Researcher: An aspartate on one of the target's strands meets an arginine, a proline and a serine from our 88-residue minibinder, while a leucine-rich target helix offers a second surface. The target is a DUF3006 domain-containing protein from Clostridia.

Target sequence: MPIVIDRFDGNYAVCETGSGCEPVYVPRIRLPAFASEGDVLVLSEDGVYAIDAACTATLRKEAQRRLAALLHTEKE

Starting binder: QSLRKRLVKEVAEEEIEIVREFLKEREESGSKGSPRAMYDRIKAELFKKYKNSPEKRKLTDQMLAVLKGKGFISSKEFLKLLEEVKSQ

Structure prediction before any mutation:
Amino acid sequence: MPIVIDRFDGNYAVCETGSGCEPVYVPRIRLPAFASEGDVLVLSEDGVYAIDAACTATLRKEAQRRLAALLHTEKE
Amino acid sequence: QSLRKRLVKEVAEEEIEIVREFLKEREESGSKGSPRAMYDRIKAELFKKYKNSPEKRKLTDQMLAVLKGKGFISSKEFLKLLEEVKSQ
């Protein structure tokens, strides 16, 4: 399940996982300085998060595709 | 098909309005509103508004499905994608 940054709150990124009800709080010091809302995180073996840019782009592209498809026929 | 596009844009516009208000409230109050809270708000408000329109209710659910109910994209990214649909 992807971990996605939804927003920042002080010294933490507030992340959503899609598998549970509670957000995950990730300290900003465990993130790359360039981390932004919408980025998908991957946890390395040393406990530091990195940005999964490929997964981030894939999730956004898929969401974009699904929404755009609604403009065309569903039953016609 | 122009009717289909008009309905999609209408529903997208309604969702955009709710998302913008949600994000504004989150920023102003310092609240910790989540994509799940946003999802629930959109569904509740639009299902009530569209109680006599199964087609608009279906479109509402189809747009919310990109969130998968639990926020696989950020609230701001969802807004951007809705705006892109409206501008088609």

Modeller: All structures here are predictions, and each effect on binding is computed from the modelled interface rather than measured.

Researcher: What happens with R26K and M63R in the binder?

Modeller: Arg26 forms a salt bridge with target Asp6 and lies against Arg7, while binder Met63 rests on target Leu67 and Leu70. The pair is predicted to diminish binding greatly, so the starting design stays. No reliable pose emerges. A charge among leucines could be costly, but either change may be responsible.

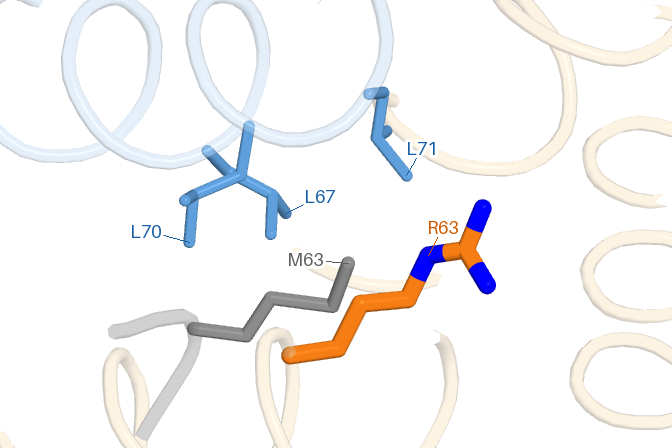
M63R near target Leu67, Leu70 and Leu71, with the old side chain gray, the new one orange and target residues blue. The close-ups each come from a single predicted structure, whose polar contacts are dashed; only those that persist from model to model count as bonds in the text.

Researcher: And Q1Y with S74Y?

Modeller: Gln1 grazes target Thr73, and Ser74 skims target Val4 to Asp6, Glu37 and Gly38. This mutant is a poorer predicted binder. Tyr1 finds no lasting partner, while Tyr74 settles against target Asp6, Glu37 and Gly38, perhaps crowding that acidic patch.

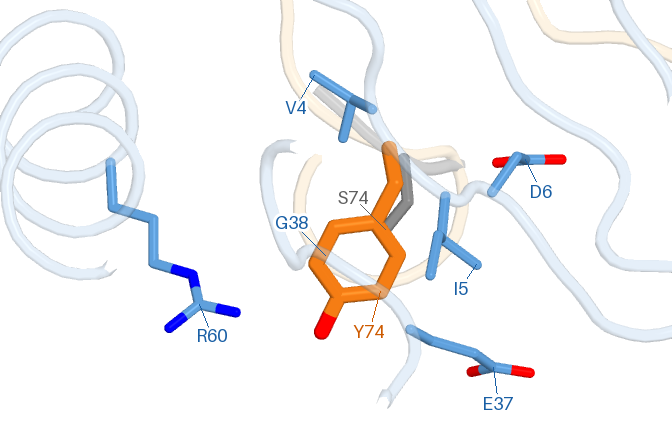
S74Y beside target Asp6, Glu37 and Gly38.

Researcher: What about P35S and L81A?

Modeller: Pro35 sits against target Asp6 and Glu16, and Leu81 against target Ala63, Gln64 and Leu67. Together the changes are predicted to boost binding, and both carry forward in the best design so far. Ser35, in the second helix, hydrogen-bonds to target Asp6 through backbone and side chain, while Ala81 keeps only target Gln64. Binder Arg36 gains a salt bridge to target Glu16, and Arg26 switches its bridge from target Asp6 to Glu37. Serine has a hydroxyl and a backbone NH that proline lacks, which may help, though neither change is isolated.

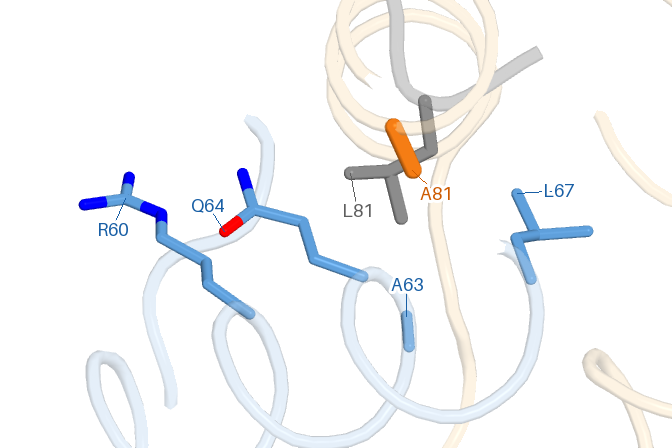
L81A beside target Ala63, Gln64 and Leu67.

Researcher: Suppose A81L restores that leucine, alongside F72A.

Modeller: Ala81 touches target Gln64, and Phe72, in a binder loop, covers target Val4, Asp6 and Glu16. By the model, this mutant is less likely to bind. Leu81 regains its contacts, but Ala72 hardly reaches the target. Losing the ring's cover over the strands plausibly contributes.

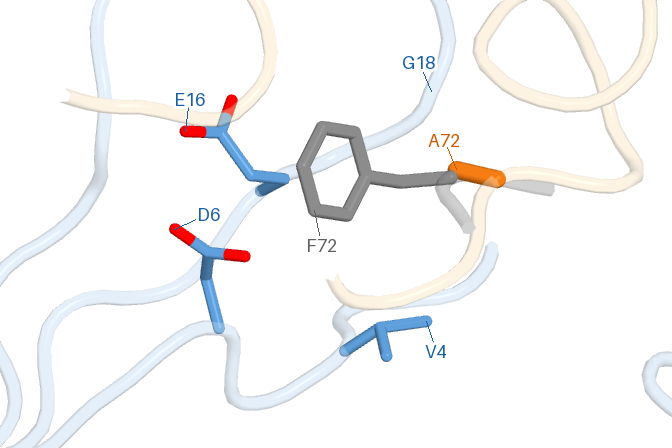
F72A with target Val4, Asp6, Glu16 and Gly18.

Researcher: How does I73F fare, in the same loop?

Modeller: Ile73 only brushes target Ala63. Phenylalanine there is predicted to diminish binding. It presses on that alanine, but binder Ala81 and Leu82 lose target Gln64 and Leu67, suggesting that the ring nudges the fourth helix away.

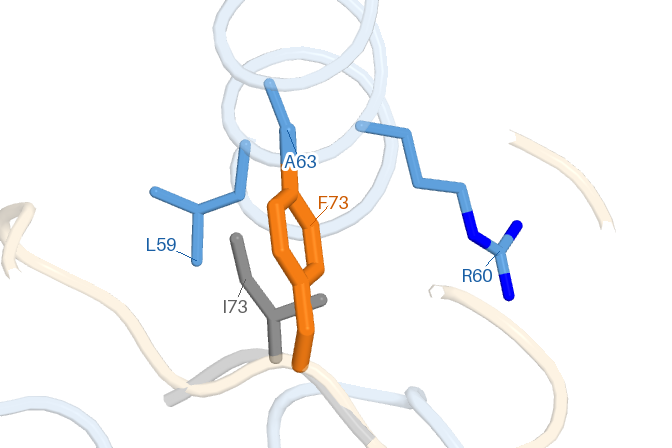
I73F near target Leu59, Arg60 and Ala63.

Researcher: What of R4Q with S75I?

Modeller: Arg4, in the first helix, hydrogen-bonds to the target backbone at Leu70 and His72, while Ser75 grazes target Asp6. The result is a much poorer predicted binder. Gln4 keeps only the bond to target Leu70 and leans on Thr73, Ile75 remains marginal, and binder Arg36 loses target Glu16. Glutamine's shorter reach may matter, as may a greasy group near an aspartate.

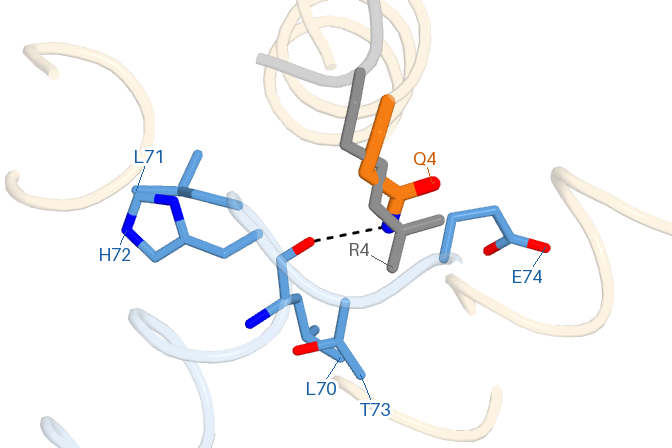
R4Q alongside target Leu70, His72 and Thr73.

Researcher: And V66E with K70G?

Modeller: Val66, in the third helix, nestles against target Ala63, Arg66 and Leu67. Lys70 skims target Met1, Pro2 and Leu59. Predicted binding is about unchanged, and neither change is kept. Glu66 rests only on target Arg66, but binder Ile73 and Phe78 pick up target Ala63 and Leu67, possibly compensating.

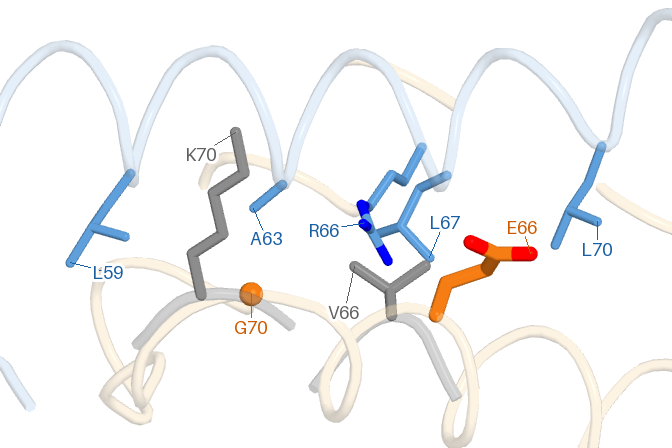
V66E and K70G with target Leu59, Ala63, Arg66 and Leu67.

Researcher: What does S31G do?

Modeller: Ser31, in a loop, hydrogen-bonds through its backbone to target Arg7 and through its side chain to the backbone of target Phe8. This mutant is more likely to bind, by the model, so S31G joins the best design so far. Gly31 keeps the Arg7 bond, and binder Arg26 now bridges target Asp6 as well as Glu37. Glycine's flexibility may let the loop accommodate that arrangement.

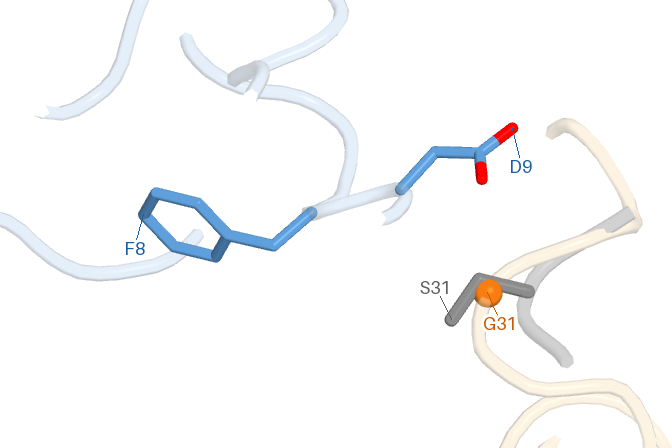
S31G next to target Phe8 and Asp9.

Researcher: How about R26Y and V66F?

Modeller: Arg26 holds those salt bridges, while Val66 contacts target Arg66 and Leu67. These changes are predicted to diminish binding sharply, and no dependable pose results. Lost charge or added bulk could be responsible, but there are no contacts to judge by.

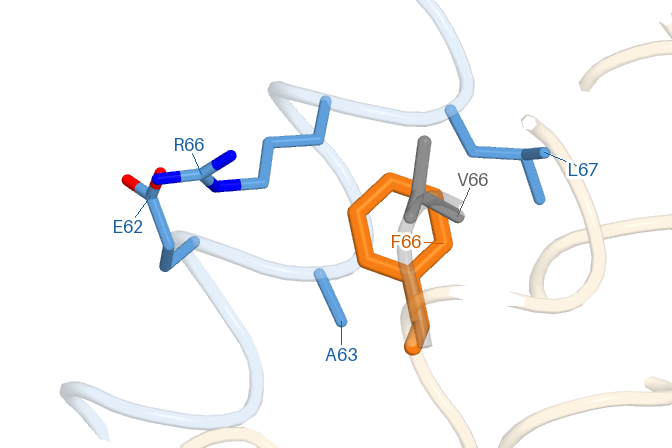
V66F among target Glu62, Ala63, Arg66 and Leu67.

Researcher: And Q1R with L82A?

Modeller: Gln1 brushes target Leu71 and His72, and Leu82, in the fourth helix, lies on target Leu67. The model makes this mutant far less likely to bind. Arg1 has no stable contact, and Ala82 scarcely reaches that leucine. Lost hydrophobic packing seems the likelier cause, though the changes come together.

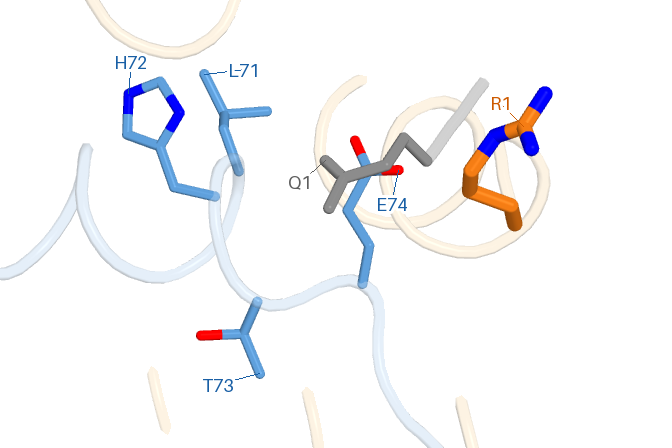
Q1R near target Leu71, His72, Thr73 and Glu74.

Researcher: What happens with K5Y?

Modeller: Lys5, in the first helix, rests against target Leu71. The mutant is about as good a predicted binder, and lysine stays. Tyrosine meets the same leucine, so its ring probably just substitutes for lysine's hydrocarbon stem.

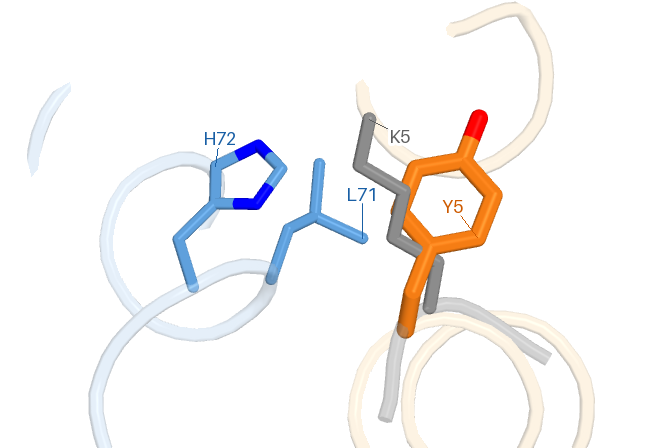
K5Y beside target Leu71 and His72.

Researcher: And F72M?

Modeller: Phe72 spans target Val4, Asp6 and Glu16. Methionine makes a far poorer predicted binder. It retains only Glu16, while binder Arg26 loses its bridge to target Asp6 and Val66 its backbone bond to target Arg66. A flexible chain apparently cannot replace the broad, flat ring.

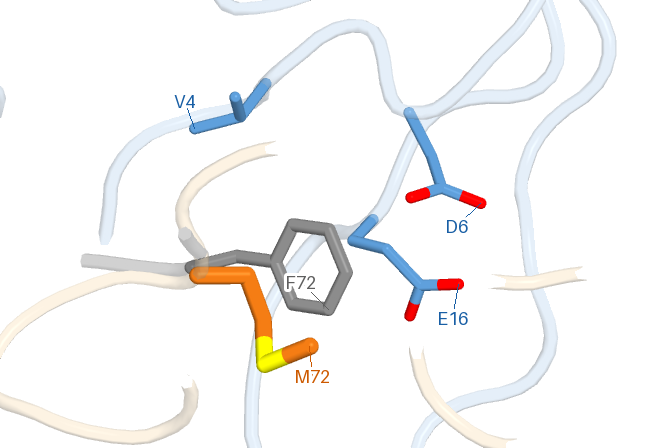
F72M with target Val4, Asp6 and Glu16.

Researcher: What about F72Y, together with K5L?

Modeller: Phe72 covers that same patch, and Lys5 touches target Leu71. The combination is predicted to diminish binding greatly. Leu5 keeps its contact, and Tyr72 adds target Gly18 and a hydrogen bond to Asp6. However, binder Arg26 loses its Asp6 bridge, and binder Arg36 and Val66 lose hydrogen bonds to target Gly18 and Arg66. The hydroxyl may compete for the aspartate, although K5L could contribute.

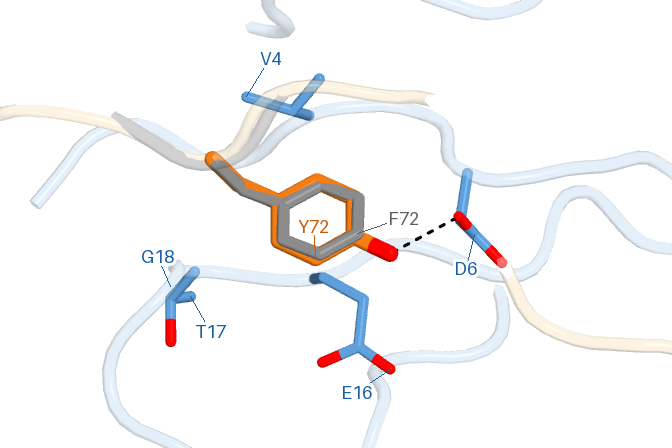
F72Y against target Val4, Asp6, Glu16 and Gly18.

Researcher: How does A81G come out?

Modeller: Ala81 sits on target Gln64. With glycine, the design is less likely to bind, by the model. Gly81 only grazes target Gln64 and Leu67, and binder Lys32 loses its salt bridge to target Asp9. Removing the methyl group probably costs packing and may loosen the helix.

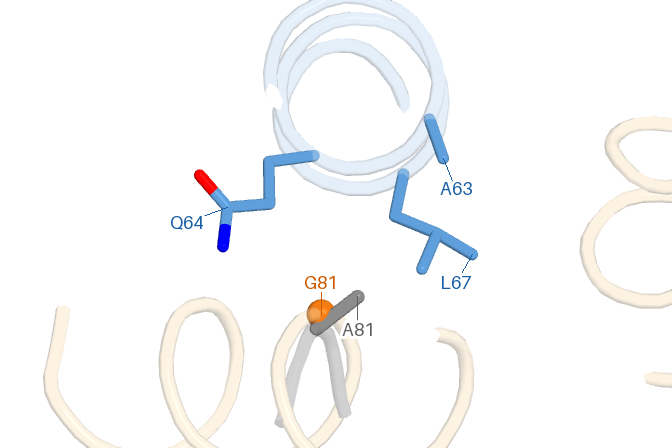
A81G facing target Ala63, Gln64 and Leu67.

Researcher: And R26Q?

Modeller: Arg26 pairs with target Asp6 and Glu37 and lies along Arg7. This mutant is a much poorer predicted binder. Gln26 hydrogen-bonds to target Arg7 but forms neither bridge, and binder Lys32 and Arg36 lose theirs too. A long, positive side chain here seems to anchor the wider network.

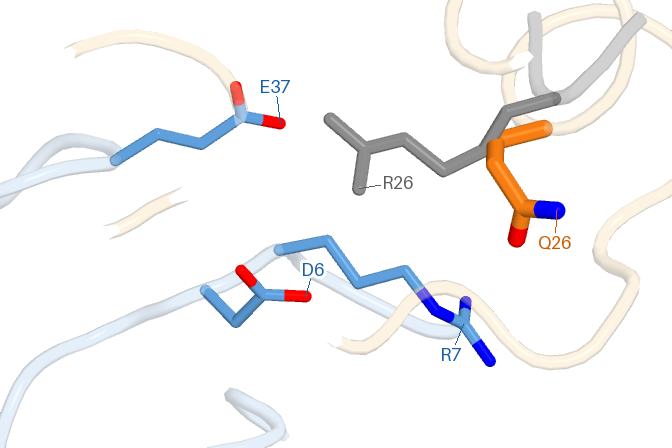
R26Q among target Asp6, Arg7 and Glu37.

Researcher: What does G69W do?

Modeller: Gly69, in the loop after the third helix, just brushes target Arg66. Tryptophan is predicted to diminish binding severely. It lies across target Leu59, Glu62 and Arg66, yet binder Arg36 and Val66 lose their hydrogen bonds to target Gly18 and Arg66. Its bulk may shift the binder, or the turn may need glycine.

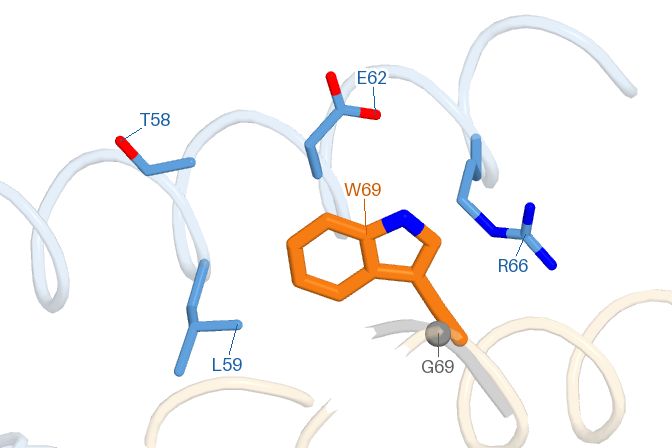
G69W beside target Leu59, Glu62 and Arg66.

Researcher: Which design is best overall?

Modeller: The one carrying S31G, P35S and L81A, a far better predicted binder than the start, with a confidently modelled interface.

Final sequence: QSLRKRLVKEVAEEEIEIVREFLKEREESGGKGSSRAMYDRIKAELFKKYKNSPEKRKLTDQMLAVLKGKGFISSKEFLKALEEVKSQ

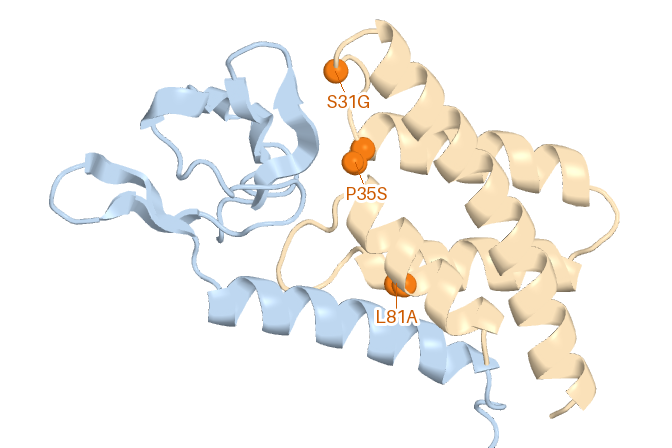
The final complex, with the target pale blue, the binder pale orange and the changes S31G, P35S and L81A as orange spheres.

Researcher: So what does this target want from a binder?

Modeller: Around target Asp6, the predictions favor positive charges and hydrogen-bond donors: binder Arg26 bridging Asp6 and Glu37, binder Ser35 bonding to Asp6, and binder Lys32 and Arg36 pairing with target Asp9 and Glu16. In the binder's loops, they prefer glycine at 31 and phenylalanine at 72.

Along the target helix, they favor hydrophobic cover for Leu67, Leu70 and Leu71, supplied by binder Val8, Met63, Leu82 and Val85, with a small alanine at 81 and Arg4 bonding to the target backbone. Several of these preferences rest only on contacts or paired changes. Binder position 5 tolerates tyrosine, and 66 tolerates glutamate alongside K70G.

The predictions disfavor neutralizing binder Arg26, replacing Phe72, trimming 81 to glycine and adding bulk at 69 or 73. Larger side chains often gain local contacts while the interface loses others elsewhere.